A nanobody against a DUF4806 domain-containing protein

The target, a DUF4806 domain-containing protein from Clupeocephala, has this sequence: MGEMAEGRTPASGPATNQGPFPVQLPITNEEDFNEAEALLKTEAVRQKMIARLAMVGGTSSTCMIRRMLAAALTNGLACKFSWAGKAYKHSEAKLPFRDTCLQDCMFVASRQCDRKLTQQTFSDIVKNWLRYAPWRAGGLKKN

The starting binder is a nanobody: QVQLQESGGGLVQPGGSLRLSCAASGTGANLDFMGWYRQAPGKERELVASIVYEDYTDYAESVEGRFTISRDNVKNTLYLQMNSLKPEDTAMYYCRDFSTKSWGQGTQVTVSS

In silico complex, binder last:
Amino acid sequence: MGEMAEGRTPASGPATNQGPFPVQLPITNEEDFNEAEALLKTEAVRQKMIARLAMVGGTSSTCMIRRMLAAALTNGLACKFSWAGKAYKHSEAKLPFRDTCLQDCMFVASRQCDRKLTQQTFSDIVKNWLRYAPWRAGGLKKN
Amino acid sequence: QVQLQESGGGLVQPGGSLRLSCAASGTGANLDFMGWYRQAPGKERELVASIVYEDYTDYAESVEGRFTISRDNVKNTLYLQMNSLKPEDTAMYYCRDFSTKSWGQGTQVTVSS
């Protein structure tokens, strides 16, 4: 995986590279996300998720974390999240990503590849990725 | 297309027991990643029990110690043994295949004195 393309396009990697696993990735909607969160409370499921996410790889921690996020969530679903989940005037309430089992799995997987990665650096990368989801392919809107 | 058929619901007194069954059939049917949900009147559907991989199980706190999920891969059937039933267990119970996102039609459990 390490190369720019590892398999030509820097797409989220082969979708068919999923082994037996009760959580289908990417997750596309809130109901499926809530079910995934419930399943991730089972340690065997959690460990499989960590292993799957760690396989994503990347040439840097930033690249790797962004690839993990894209492998786990469609842009449509990502648009429903923010890190803290705060609702502000004139904006619809967002789902908090900070306290999810999925977020924890991603941090653990990222630390396996970069033992110096701090929670702050990880969270900053995730915040930016979520902020810009509407403007990526499959996102809701540019505005 | 996976089809799931629940059975075994009914009316019981508090403290009683029931065993629910869910027969799985159709293309791609298997019992690798299964669970039971329930929905009481006026409430959201909740996951009650799950069984994944080599019999890793998990239960909602409200039923732990009273309910047991199991499966028979020869009969392609998922089970929920419900003991020490309480009125609050009254609900429609649904079988769920996590990997195909399939639901059964449900079976009613009513616990009343």

The site combines target loop residues, including Pro20, Phe21, Pro22 and Gln24, with a largely helical surface that runs from the acidic Asp32 and Glu35 past Leu39 to Ala44, Val45 and Lys48. Both chains are numbered sequentially as shown. Every structure and effect described here is computed, and none is confirmed by experiment.

The binder's Phe33, in CDR1, lies against target residues 20 to 22. In CDR2, Tyr53 spans the target's loop and helix, while Tyr56 rests on target Ala44. Framework Tyr37 and CDR3 residues Arg96, Phe98 and Lys101 meet the acidic stretch. Each candidate is made from, and compared with, the best design so far, called the baseline.

The first candidate combines F33I and V52S, and predicted binding is far weaker. Binder Phe33 covers target Pro20, Phe21 and Pro22, while Val52 grazes target Thr42 and Val45. The mutations remove an aromatic face and make a nonpolar side chain polar. No reliable complex emerges, and the two effects cannot be separated.

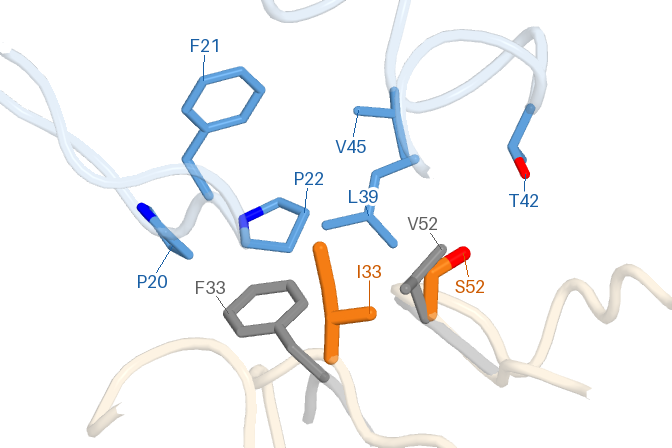
F33I and V52S are laid onto the baseline pose, with old side chains gray, new ones orange, and target residues including Pro20, Phe21, Pro22, Thr42 and Val45 blue. These views use one predicted model apiece and draw its polar contacts as dashes; only those that persist from model to model count as bonds in the text.

V52T alone is computed to be highly unfavorable. Threonine trades a methyl of valine for a hydroxyl, and the binder can no longer be placed with confidence. Valine's faint contacts hardly explain so large a loss, although shielding a hydroxyl from water without giving it a partner may be costly.

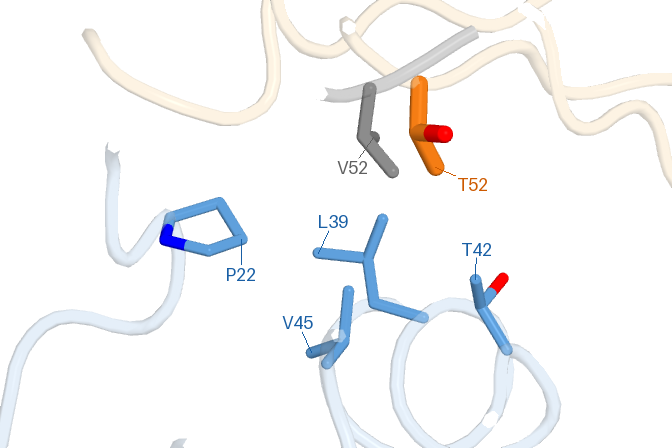
V52T is shown with target Pro22, Leu39, Thr42 and Val45.

With Y56F, predicted binding is weaker. The ring rests on target Ala44 with or without its hydroxyl, so the contacts do not account for the difference.

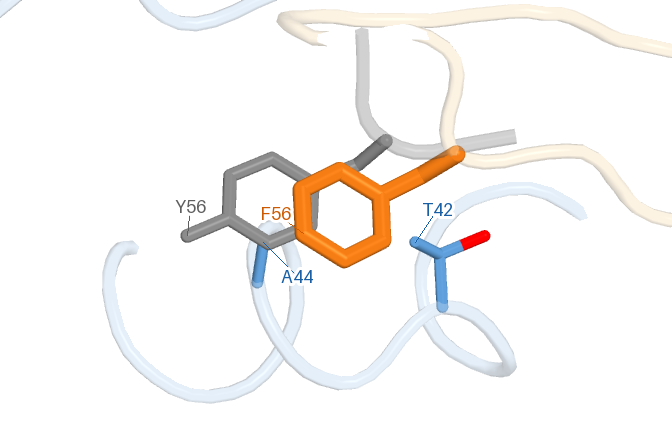
Y56F appears beside target Thr42 and Ala44.

F33Y makes predicted binding far weaker. Phenylalanine offers a nonpolar face to target Pro20, Phe21 and Pro22, whereas tyrosine yields no dependable arrangement. The added hydroxyl may lack either room or a polar partner against this loop.

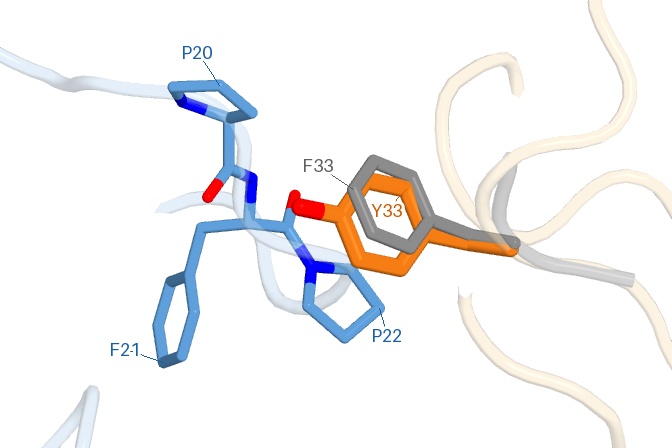
F33Y is overlaid on the baseline pose at target Pro20, Phe21 and Pro22.

For Y53Q with T100L, predicted binding is much weaker. Binder Tyr53 hydrogen bonds to the backbone of target Pro20 and lies against Pro22, Ala44, Val45 and Lys48, while binder Thr100 has no lasting contact. The candidate's placement is uncertain. Loss of the broad ring is the likelier cause, but neither mutation is isolated.

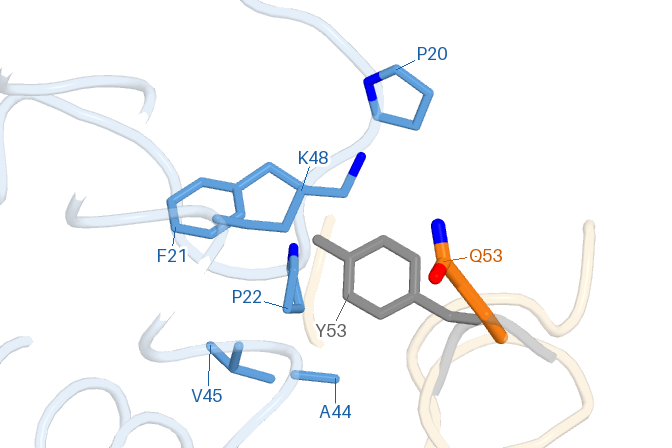
Y53Q is laid onto the baseline pose among target Pro20, Pro22, Ala44, Val45 and Lys48.

Pairing F33Y with F98H is computed to be highly unfavorable. Binder Phe98 lies against target Glu35 and Leu39, and histidine would offer them a smaller, more polar ring. The complex becomes uncertain, but F33Y does that by itself, so little is learned about position 98.

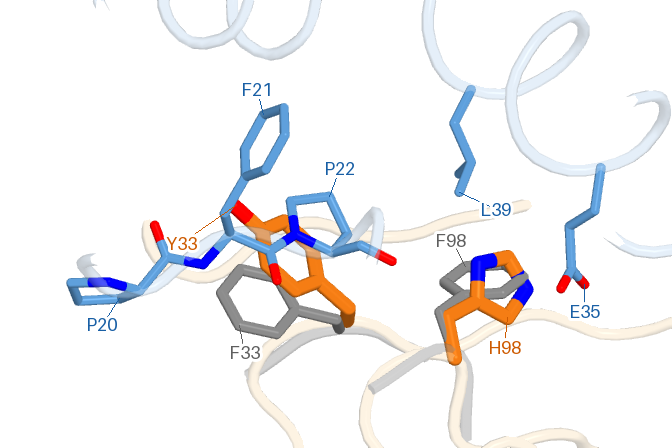
F33Y and F98H are set on the baseline pose with target Pro20, Phe21, Pro22, Glu35 and Leu39.

With Y56I, predicted binding is stronger. Where tyrosine leans on target Ala44, isoleucine only brushes Ala44 and Thr42, and binder Tyr53 loses its contact with target Pro22. Added contact therefore does not explain the gain. A compact, branched side chain may fit here more easily than either aromatic ring. Y56I enters the baseline.

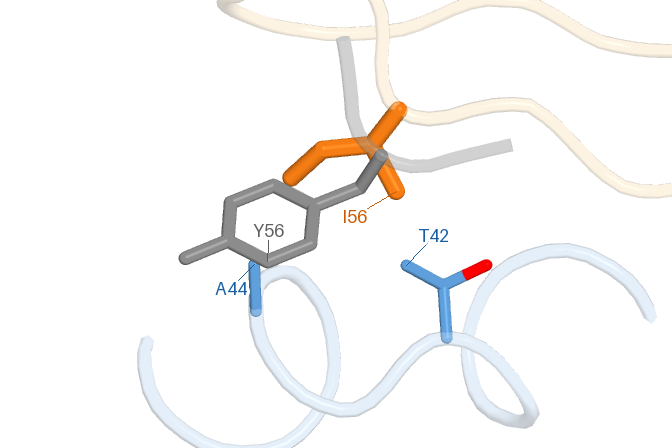
Y56I appears beside target Thr42 and Ala44.

K101R is computed to be unfavorable. Binder Lys101 lies against target Gln24 and forms a salt bridge with target Asp32. Arginine keeps both interactions and adds hydrogen bonds to the target backbone at Gln24 and Pro26. The loss is unexplained, and it shows that extra hydrogen bonds need not improve a prediction.

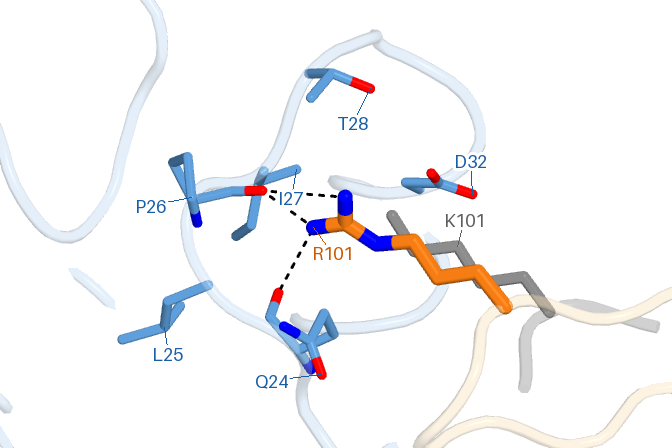
K101R is shown among target residues including Gln24, Pro26 and Asp32.

V52I leaves predicted binding about the same. Valine skims target Leu39, Thr42 and Val45, while isoleucine settles against Thr42. Binder Ile56 also closes on that threonine, and binder Tyr53 gains packing against target Pro20 but loses it against Val45. Alongside V52T, this suggests that nonpolar character matters more here than exact size. The baseline keeps valine.

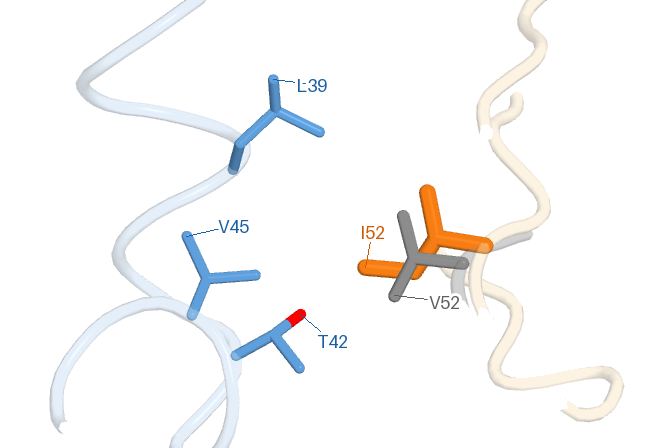
V52I is drawn with target Leu39, Thr42 and Val45.

Together, F33S and D58N are computed to be roughly neutral. Of phenylalanine's target partners, serine retains only Pro22. Binder Asn58 hydrogen bonds to target Thr42, where aspartate makes no lasting contact. The binder also shifts, bringing its Asp32, Val52 and Tyr53 against target Pro20, Val45 and Thr16, respectively. These contacts may compensate for the missing ring. The baseline is unchanged.

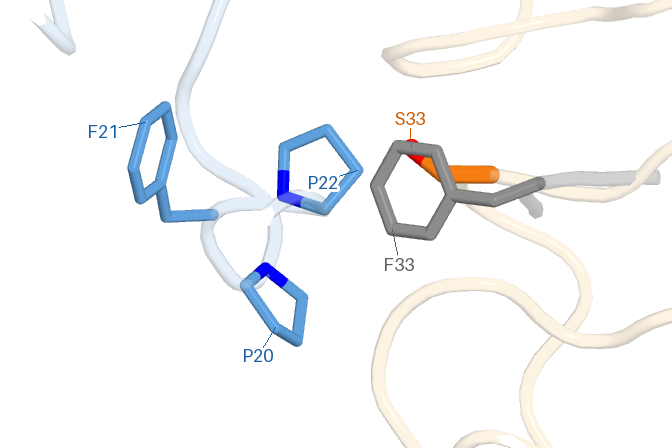
F33S is shown with target Pro20, Phe21 and Pro22.

Y53S with R96G gives far weaker predicted binding. Binder Tyr53 links target Pro20 to the helix, and binder Arg96 forms salt bridges with target Asp32 and Glu35. The small replacements lack the reach and charge for those roles, and no convincing complex results. Either loss could be responsible.

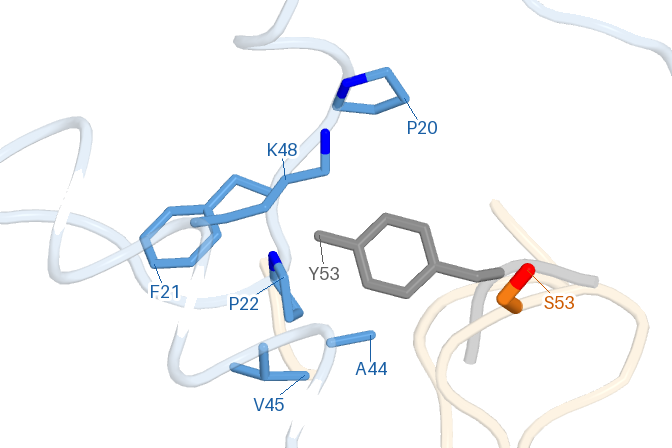
Y53S is overlaid on the baseline pose near target Pro20, Ala44, Val45 and Lys48.

The combination of D32S and F98M is computed to be highly unfavorable. The binder's Asp32 has no consistent target partner, whereas Phe98 covers target Glu35 and Leu39. Flexible methionine may be a poor substitute for a flat ring, but the candidate has no reliable placement and D32S may contribute.

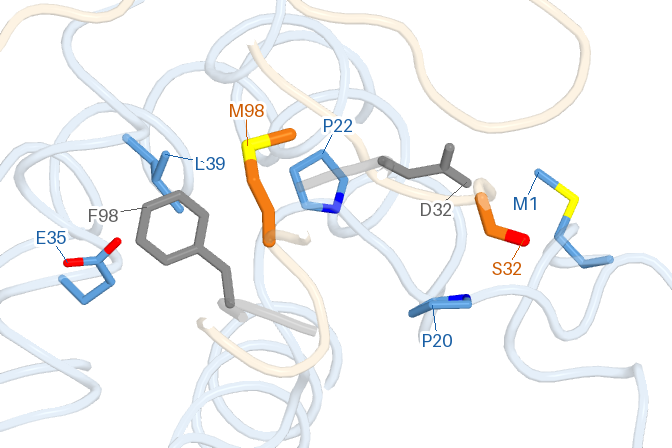
F98M and D32S are drawn with target Pro20, Pro22, Glu35 and Leu39.

When F33Y is joined by E54K, predicted binding is far weaker. Binder Glu54 makes no regular contact with the target. Reversing its charge does not restore the well-defined complex that is lost when tyrosine replaces binder Phe33 at the target loop.

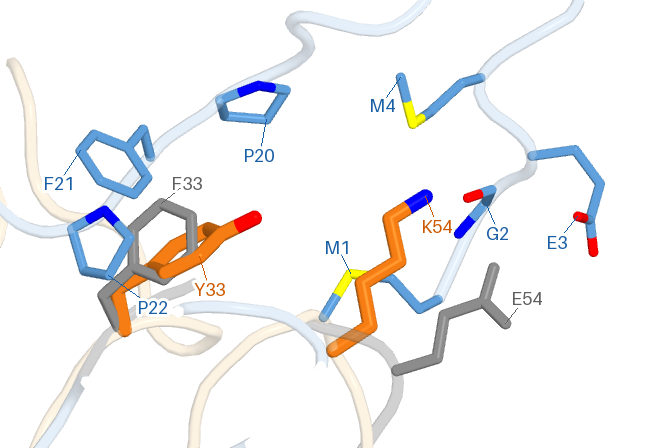
F33Y and E54K are set on the baseline pose with target Met1 to Met4 and Pro20 to Pro22.

T100N makes little difference to predicted binding. Threonine just reaches target Gln24, and asparagine holds no lasting contact, consistent with a peripheral position in CDR3. The baseline retains threonine.

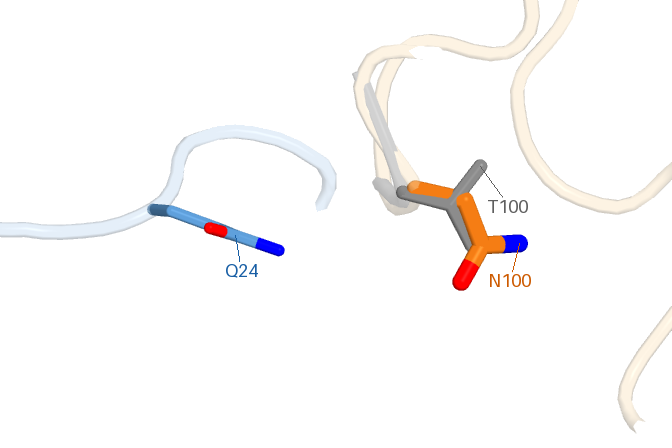
T100N appears with target Gln24.

Y53F together with S99L is computed to be highly unfavorable. Phenylalanine lacks the hydroxyl with which tyrosine can bond to the backbone of target Pro20. Binder Ser99 bonds to target Gln24 through its own backbone, which a bulky leucine might displace. The complex is too uncertain to distinguish these explanations.

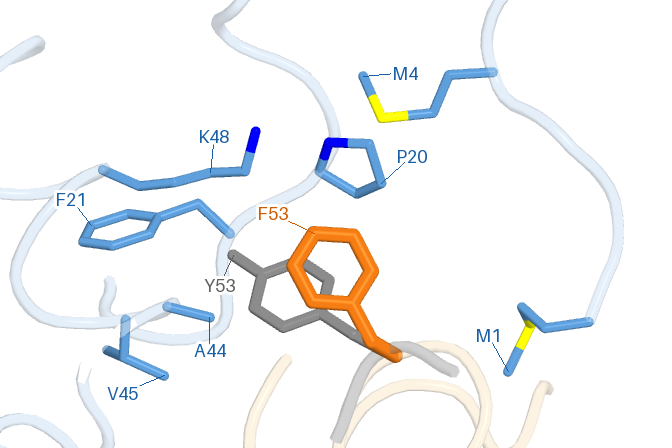
Y53F is laid onto the baseline pose near target Pro20, Phe21, Ala44, Val45 and Lys48.

With Y53E and E54D, predicted binding is weaker. Binder Glu53 forms a salt bridge with target Lys48 in place of tyrosine's hydrogen bond and helix packing, and binder Phe33 loses target Phe21. Binder position 54 has no stable contact either way. The charge pair probably repays only part of what the ring provides.

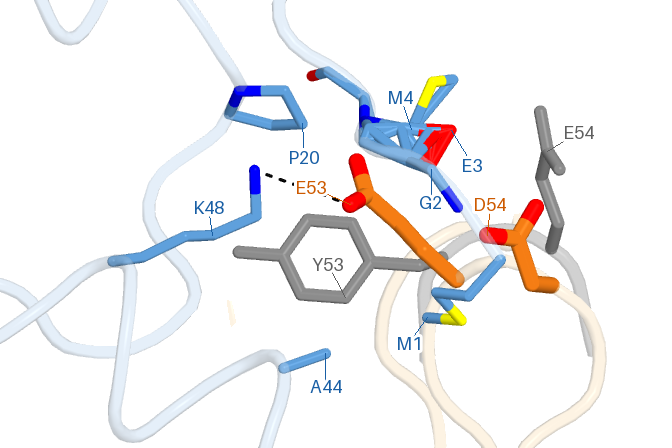
Y53E and E54D are shown with target residues including Pro20, Ala44 and Lys48.

With N30S and D58N, predicted binding is stronger. Binder position 30 has no persistent target contact before or after, while Asn58 again makes a hydrogen bond to target Thr42 that aspartate lacks. An amide can donate as well as accept hydrogen bonds, which plausibly helps, although an effect of N30S cannot be excluded. Both mutations enter the baseline.

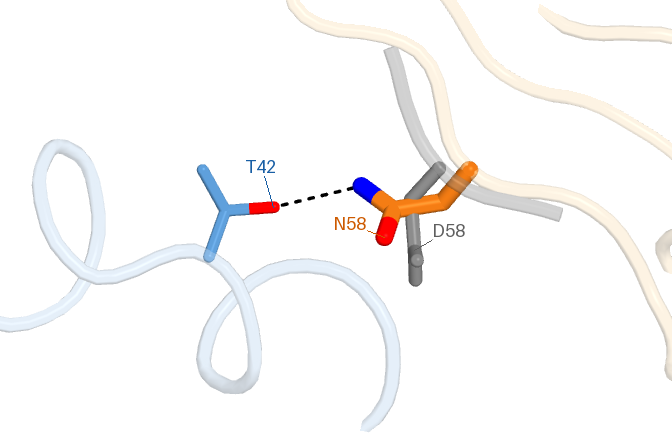
D58N appears beside target Thr42.

The best design overall carries N30S, Y56I and D58N: QVQLQESGGGLVQPGGSLRLSCAASGTGASLDFMGWYRQAPGKERELVASIVYEDITNYAESVEGRFTISRDNVKNTLYLQMNSLKPEDTAMYYCRDFSTKSWGQGTQVTVSS

Its predicted binding is far stronger than that of the starting nanobody, and its interface is modelled with moderate confidence. It keeps most of the original contacts and also shows a salt bridge from binder framework Arg45 to target Glu31.

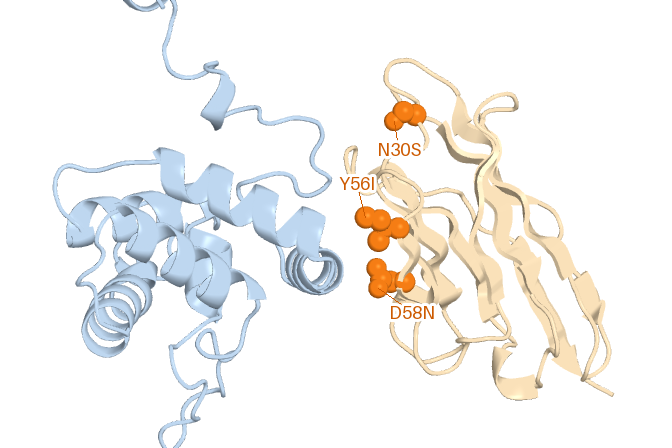
The final complex shows the target in pale blue and the binder in pale orange, with the side chains from N30S, Y56I and D58N as orange spheres.

The predictions favor a binder with Phe33 against the target's proline-rich loop, Tyr53 bridging loop and helix, and Phe98 over target Glu35 and Leu39. The target's acidic stretch is met by the positive charges of binder Arg45, Arg96 and Lys101 and a hydrogen bond from Tyr37. Support for binder positions 53, 96 and 98 comes only from paired mutations, and positions 37 and 45 are untested. Near target Thr42, the predictions favor valine or isoleucine at binder position 52, isoleucine over an aromatic ring at 56, and asparagine at 58, at least alongside Ser30. They disfavor tyrosine at 33, a polar side chain at 52, arginine at 101, and every tested combination that replaces Tyr53, Arg96 or Phe98.